The target is antibiotic biosynthesis monooxygenase from Actinomycetes.

Target sequence: MAFIQIIDYRTDCPEEVDRVLTEWINASAGRRTATRTRVCRDRDDPTHYMEILEFDSYDDAVVNSELTMTNATHEAFVPLCTEGPHFINLDVMRDESW

Starting minibinder: MTIEEEFERYLSIPDLTLEDVEEFRGKAFRALKFDYSHLSGEEKRAKFAEEKGLIARLREKANQ

Co-folded model of the target and the binder:
Amino acid sequence: MAFIQIIDYRTDCPEEVDRVLTEWINASAGRRTATRTRVCRDRDDPTHYMEILEFDSYDDAVVNSELTMTNATHEAFVPLCTEGPHFINLDVMRDESW
Amino acid sequence: MTIEEEFERYLSIPDLTLEDVEEFRGKAFRALKFDYSHLSGEEKRAKFAEEKGLIARLREKANQ
Repeated sequence: MAFIQIIDYRTDCPEEVDRVLTEWINASAGRRTATRTRVCRDRDDPTHYMEILEFDSYDDAVVNSELTMTNATHEAFVPLCTEGPHFINLDVMRDESW
Repeated sequence: MTIEEEFERYLSIPDLTLEDVEEFRGKAFRALKFDYSHLSGEEKRAKFAEEKGLIARLREKANQ
């Protein structure tokens, strides 16, 4: 069952967060199990962000989270947050494309 | 099993390696991402700091 993890956070240094994500994208190539990620900024609060990660399954998300580069990214990311990160773990119950 | 119990298990490994420490780090961070949904962001940040301390202690042992 397809799985989504949302990372809900606030930061005053979004460029630093972006660099951390870029490093993860580069380091995890060929090993990551995430199939897509999107970083979103709250239209009503420019310090508030959500990253939306997609996986083919919950088990894939766990594998991804335990990779060495993902651990390193998490360690670098948390101090950049002024609030959160909050992890929201979702099973995809319906998936439609147009 | 709690992260504290996991820590004690890893601390007891003869000839602990950096790969063992990385395995522990993965379990500890996994718990923050999947298991502690009830904690506030501030509580998760505090838990993260505690886990970094435990990881540092294992890393120190592995380097001896």

All the structures and outcomes described here are computational predictions, assessed where the two proteins meet, and none has been measured.

The first candidate carries K33I, and after this substitution the binder likely binds more loosely than the starting design. Lys33, on the binder's second helix, lies against the target's Ser65, His74 and Phe87 and hydrogen-bonds to the backbone of Ser65, while its own backbone bonds to the target's Asn89. The variant cannot be placed reliably on the target. Isoleucine has no side-chain donor, so it may cost the binder a polar anchor.

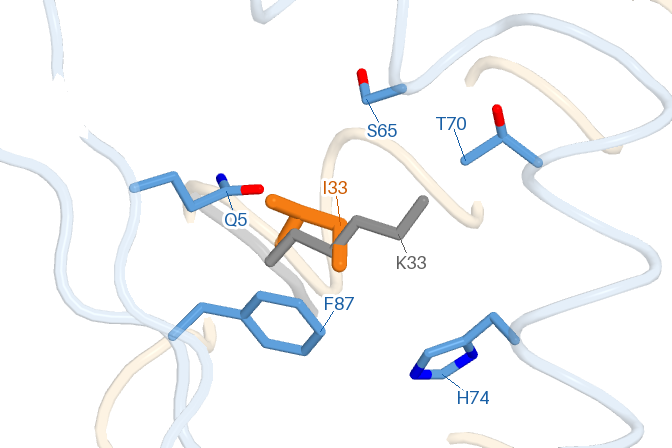
K33I, with the old side chain in gray, the new one in orange, and target residues including Ser65, His74 and Phe87 in blue. Only one of the repeated predictions is pictured each time, with dashes for its possible hydrogen bonds; a bond that most other predictions lack is treated as absent in the text.

The binder bearing F29K is predicted to fall far short of the running best, still the starting design. Phe29, on the second helix, rests against the target's Asn71, His74 and Glu75. A lysine could in principle pair with that glutamate, but no dependable binding mode emerges. The patch probably needs the broad, rigid face of a ring, which a flexible charged chain cannot supply.

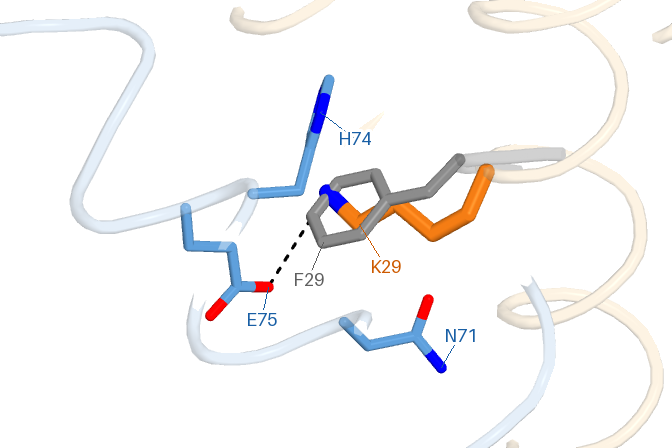
F29K beside the target's Asn71, His74 and Glu75.

F34L makes predicted binding weaker. Phe34, also on the second helix, nestles among the target's Phe3, Tyr58, Ala61, Val62, Ser65 and Asn89, a largely nonpolar setting. Leucine is hydrophobic too, but it is smaller and presumably fills the space less well. The variant's position is too uncertain to show which contacts survive.

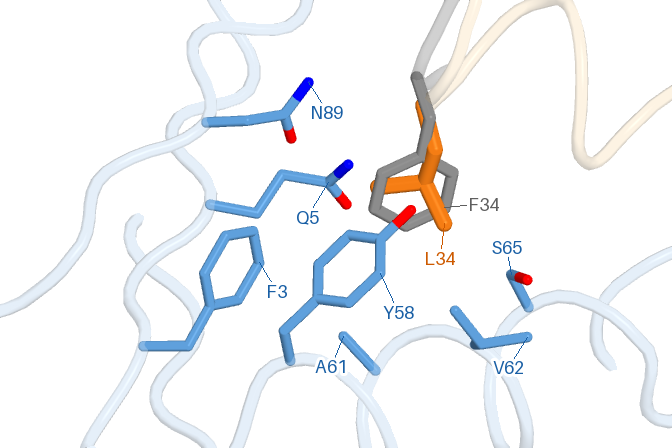
F34L among target residues including Phe3, Tyr58, Ala61 and Val62.

In the K33F variant, recognition of the target is expected to be poorer. A ring at binder position 33 might stack with the target's His74 or Phe87, yet the modelled complex settles into no clear arrangement. Like isoleucine, phenylalanine cannot make lysine's hydrogen bond to the target's Ser65, which may matter in the starting design.

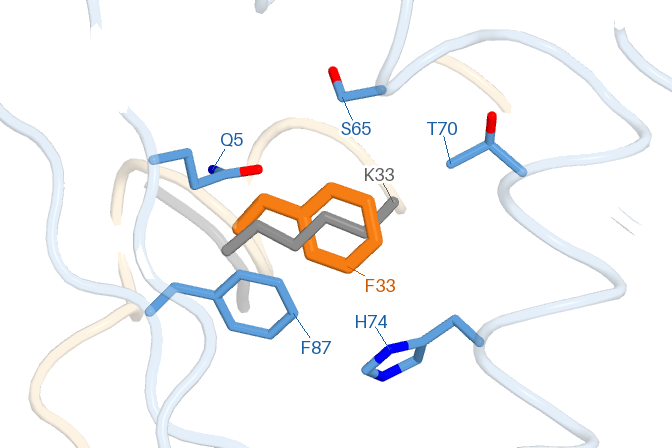
K33F near the target's Ser65, His74 and Phe87.

F48W yields a binder predicted to grip the target less firmly than the running best. Phe48, on the third helix, covers the target's His74, Glu75, Val78 and Pro79. With tryptophan there, the binder's placement becomes doubtful. Aromatic character is preserved, so the likelier difficulty is the size or shape of the larger ring system.

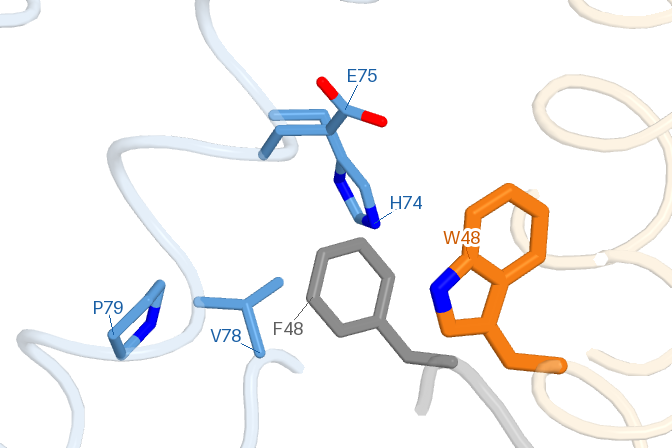
F48W against the target's His74, Glu75, Val78 and Pro79.

As far as predicted binding goes, A46T is essentially neutral. Ala46 belongs to the binder's third helix, and neither it nor the threonine that replaces it keeps any lasting contact with the target. The added hydroxyl and methyl groups apparently have nothing to engage, and the starting design remains the running best.

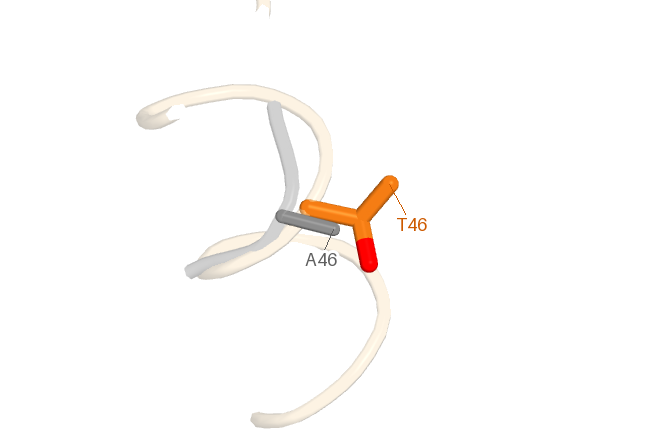
A46T, with no target residue close enough to be drawn.

After R25Y, the binder likely binds far more loosely. Arg25, on the second helix, lies along the target's Asn71 and forms a salt bridge with its Glu75. Tyrosine removes the charge and puts a stiff ring in place of a flexible chain. Either change could contribute, and the variant gives no trustworthy complex in which to tell them apart.

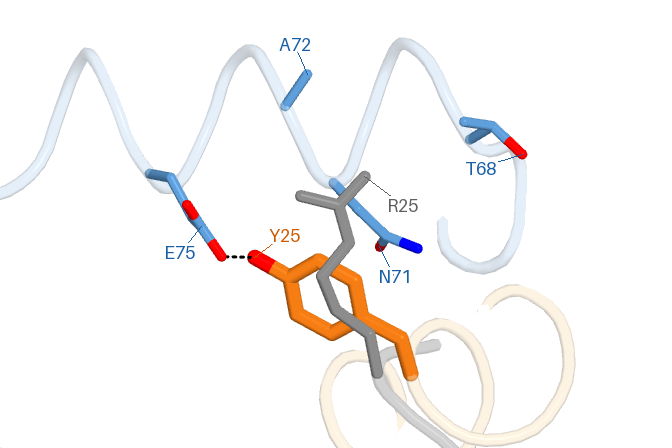
R25Y near the target's Thr68, Asn71, Ala72 and Glu75.

The binder bearing K44W is predicted to outperform the running best by a wide margin. Lys44, on the third helix, only grazes the target's Pro85, His86 and Phe87, whereas tryptophan settles against its His74, Val78, Pro85 and Phe87. The broad indole probably buries nonpolar surface that lysine leaves uncovered. Elsewhere, the binder's loop residue Ser37 comes to rest on the target's Phe87, and the binder's Arg30 loses a hydrogen bond to the target's Tyr58. K44W is carried forward.

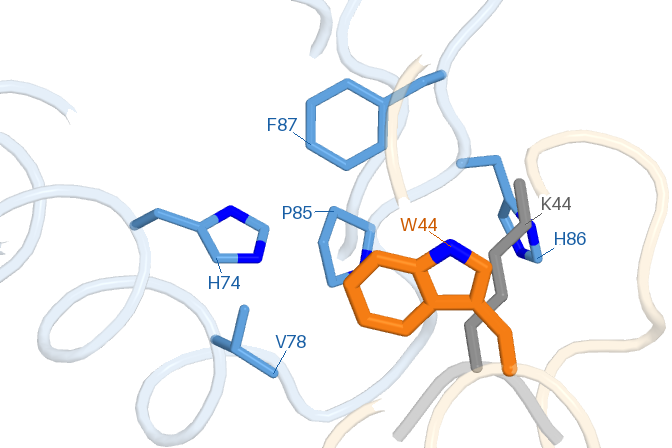
K44W with the target's His74, Val78, Pro85, His86 and Phe87.

R30W makes computed binding much weaker than that of the new running best. Arg30, on the second helix, touches the target's Val62, Ser65 and Glu66 and forms a salt bridge with the glutamate. Tryptophan retains only the contact with Val62, and the binder's Phe34 loses its own hold on that valine. The substitution seems to sacrifice a charge pair while disturbing its neighbor's packing.

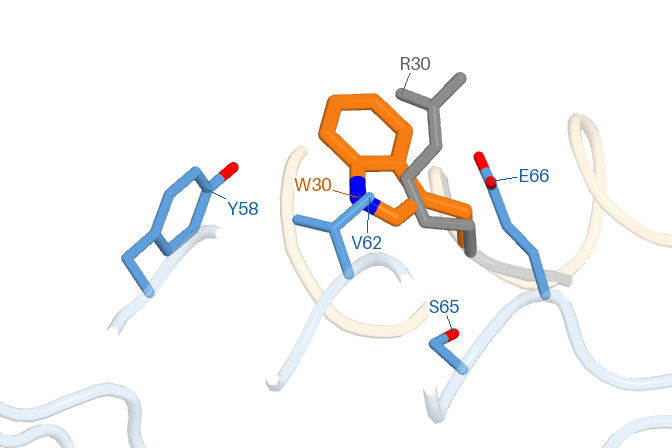
R30W beside the target's Tyr58, Val62, Ser65 and Glu66.

In the F34A variant, predicted recognition of the target is far poorer. Alanine removes the binder ring that sits among the target's Phe3, Tyr58, Ala61, Val62 and Asn89, and no convincing bound arrangement remains. Together with the leucine result, this suggests that the site needs a large, flat side chain, even with Trp44 in place on the binder.

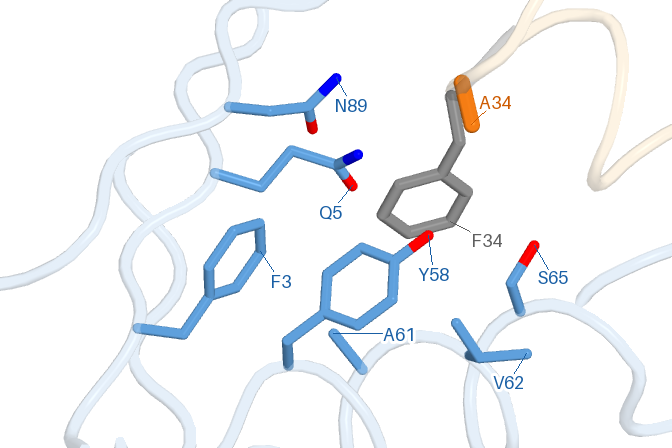
F34A, laid onto the earlier design's pose, with target residues including Phe3, Tyr58, Ala61 and Val62.

R25L yields a binder expected to hold the target less firmly than the running best. Leucine preserves the packing against the target's Asn71 but cannot form the salt bridge to its Glu75, and the binder's Glu22 no longer rests on the target's Thr68. Nonpolar contact alone appears to replace only part of what arginine provides.

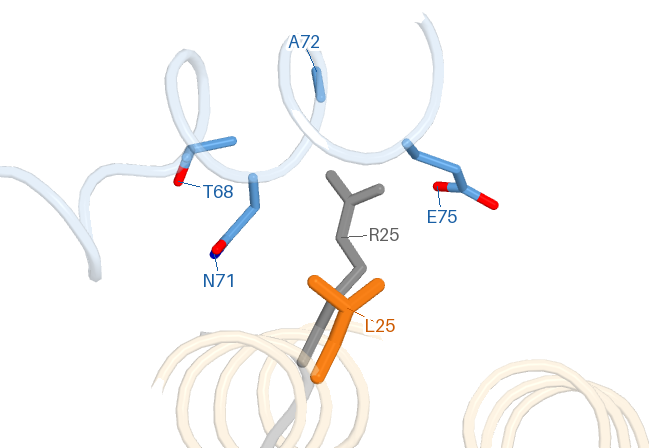
R25L near the target's Thr68, Asn71, Ala72 and Glu75.

For predicted binding, K33I, now made in the design carrying Trp44, is beneficial. Isoleucine gives up lysine's hydrogen bonds to the target's Ser65 and its contact with His74, but fits against Ser65 and Phe87 and keeps the backbone bond to Asn89. The binder's Arg25 gains a hydrogen bond to the target's Thr68, and its Arg45 reaches the target's Glu83. Meanwhile, the binder's Glu22 loses its packing with target Thr68 and its bond to target Asn71, and Trp44 parts from the target's His74.

The same substitution is unfavorable in the starting design. One reading is that, once Trp44 anchors the binder, lysine's hydrogen bonds become dispensable and a compact nonpolar side chain is cheaper to bury. K33I joins K44W in the running best.

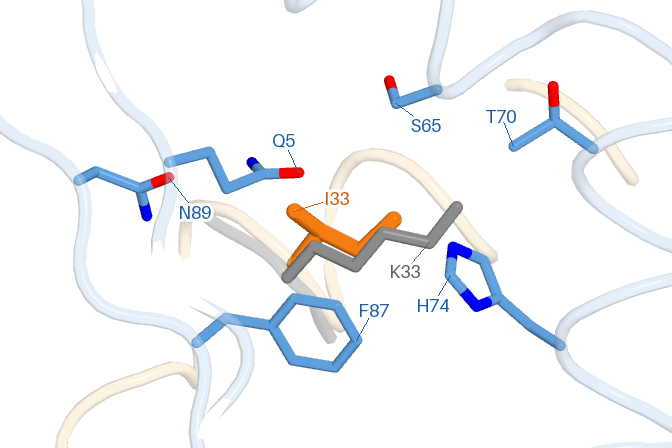
K33I with target residues including Ser65, His74, Phe87 and Asn89.

After F48M, the binder likely binds much more loosely. Methionine touches the same target residues as phenylalanine does here, Glu75 and Val78. The binder's Arg45 shifts from the target's Glu83 to its Val78, adding a hydrogen bond to the backbone there, and the binder's Ile33 gains contact with the target's His74. These contacts do not explain so large a loss, though a rigid ring may support the interface better than a flexible thioether.

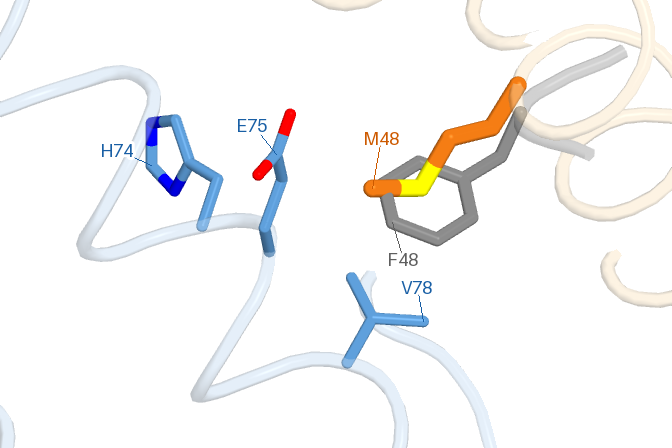
F48M against the target's His74, Glu75 and Val78.

The binder bearing E51F is predicted to outperform the running best. Neither glutamate nor phenylalanine at this third-helix position makes persistent contact with the target, and the only change at the interface is that the binder's Arg45 leaves the target's Glu83. The contacts therefore leave the gain unexplained. Removing a negative charge may help against an acidic target, or the ring may steady the binder's own fold. E51F is kept, along with K44W and K33I.

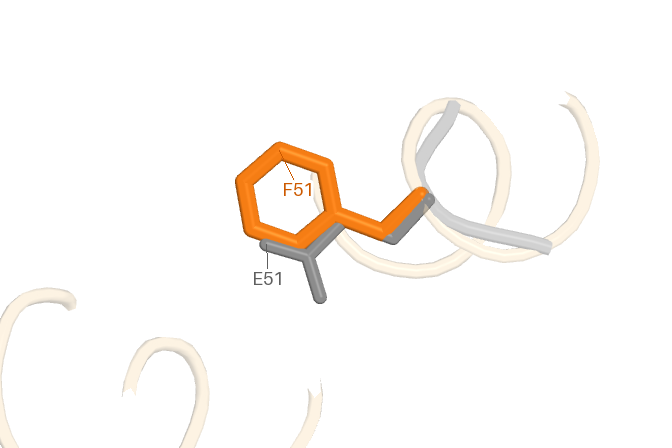
E51F, with no target residue near enough to be shown.

W44A makes modelled binding far weaker. In the running best, Trp44 spans the target's Val78, Pro85 and Phe87, whereas alanine scarcely reaches Pro85. The binder's Lys52 also loses contact with the target's Glu75, and a new hydrogen bond from the backbone of binder Ser37 to target His86 does not compensate. The benefit of K44W thus seems to come from the indole itself, beyond any effect of removing lysine.

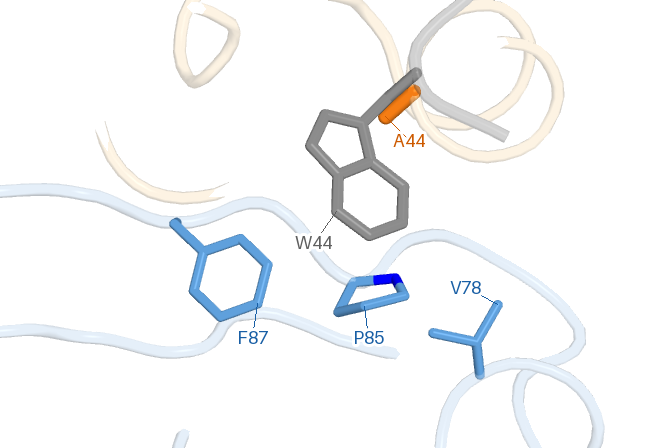
W44A beside the target's Val78, Pro85 and Phe87.

In the I33K variant, recognition of the target is predicted to be poorer. The restored lysine recovers its hydrogen bonds to the target's Ser65 and its contact with His74. The binder's Glu22 regains its earlier contacts with the target's Thr68 and Asn71, and the backbone of binder Ser37 bonds to target His86, but binder Arg25 loses its bond to Thr68. A richer polar network need not be more favorable, perhaps because polar groups must shed water to form it.

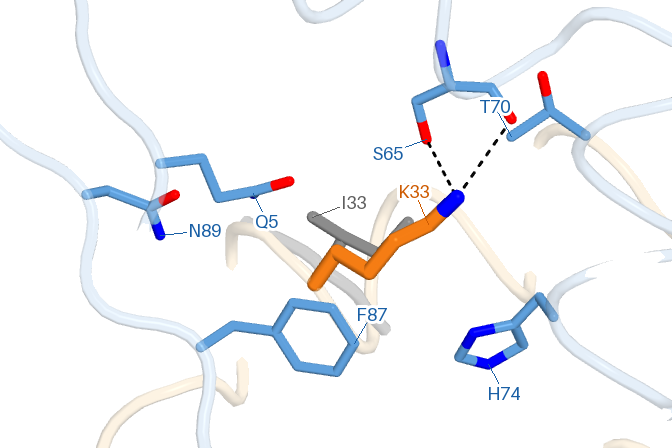
I33K with target residues including Ser65, His74, Phe87 and Asn89.

I33W yields a binder expected to grip the target far less firmly than the running best. Tryptophan keeps isoleucine's contacts and extends to the target's Gln5, Thr70 and His74, hydrogen-bonding to the histidine. The binder's Ser37 and Trp44 gain contacts with the target's Asn89 and His74, respectively. However, binder Arg25 loses its bond to target Thr68, and binder Lys52 leaves target Glu75. The added contacts do not account for the outcome, and the bulky ring may fit only by straining the rest of the interface.

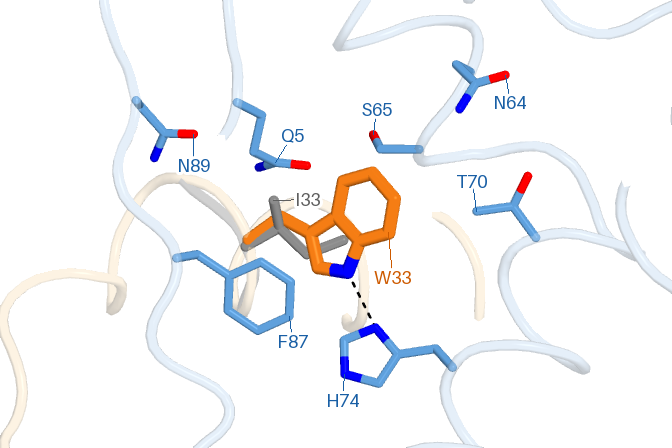
I33W among target residues including Gln5, Ser65, Thr70, His74 and Phe87.

As far as computed binding goes, R25E is detrimental. Glutamate still lies against the target's Asn71, but it loses the hydrogen bond to Thr68 and sets a negative charge beside Glu75, where arginine forms a salt bridge. The binder's Glu22 also loses its bond to the target's Thr68. New contacts from the binder's Ile33 and Phe48 to the target's His74 and Glu75, respectively, do not make up the difference. As with tyrosine and leucine, the missing positive charge is a plausible cause.

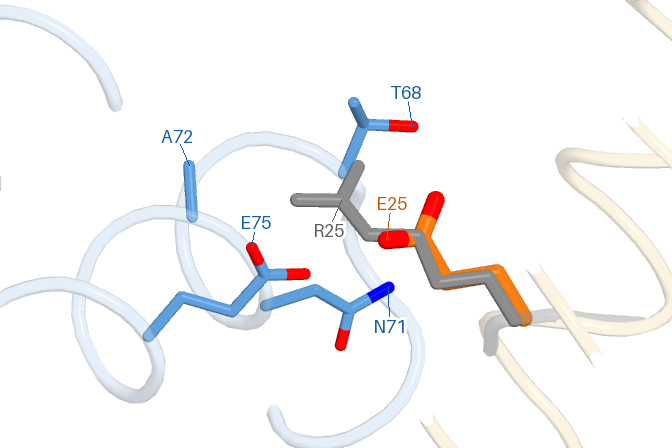
R25E near the target's Thr68, Asn71, Ala72 and Glu75.

The best design overall carries K33I, K44W and E51F. It is predicted to bind far better than the starting design, and its interface is modelled with confidence.

Final minibinder: MTIEEEFERYLSIPDLTLEDVEEFRGKAFRALIFDYSHLSGEEWRAKFAEFKGLIARLREKANQ

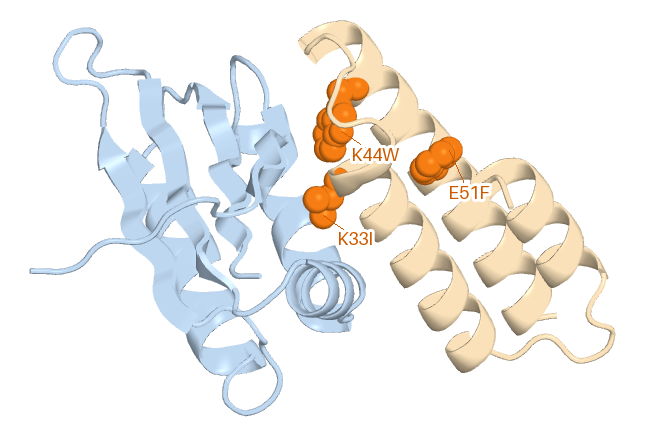
The whole final complex, with the target in pale blue, the binder in pale orange, and the side chains changed by K33I, K44W and E51F as orange spheres.

Against this target, the predictions favor a binder with well-fitted aromatic side chains on its second and third helices. Phe34 occupies the site formed by the target's Phe3, Tyr58, Ala61 and Val62, and Trp44 covers the target's Val78, Pro85 and Phe87. Phe29 and Phe48 lie along the target helix that bears Asn71, His74, Glu75 and Val78. Beside these rings, arginines are favored at binder positions 25 and 30, where they pair with the target's Glu75 and Glu66, respectively. At binder position 33, compact isoleucine is preferred to lysine once Trp44 is present, and at position 51 phenylalanine is preferred to glutamate despite making no lasting contact.

The predictions argue against trading the binder's interface rings for smaller or more flexible side chains, giving up either salt bridge, or placing a negative charge next to the target's Glu75. They also discourage indiscriminate bulk: tryptophan is favored at binder position 44, where nonpolar target surface lies within reach and largely unused, but disfavored at positions 30, 33 and 48, where the existing side chains already engage the target.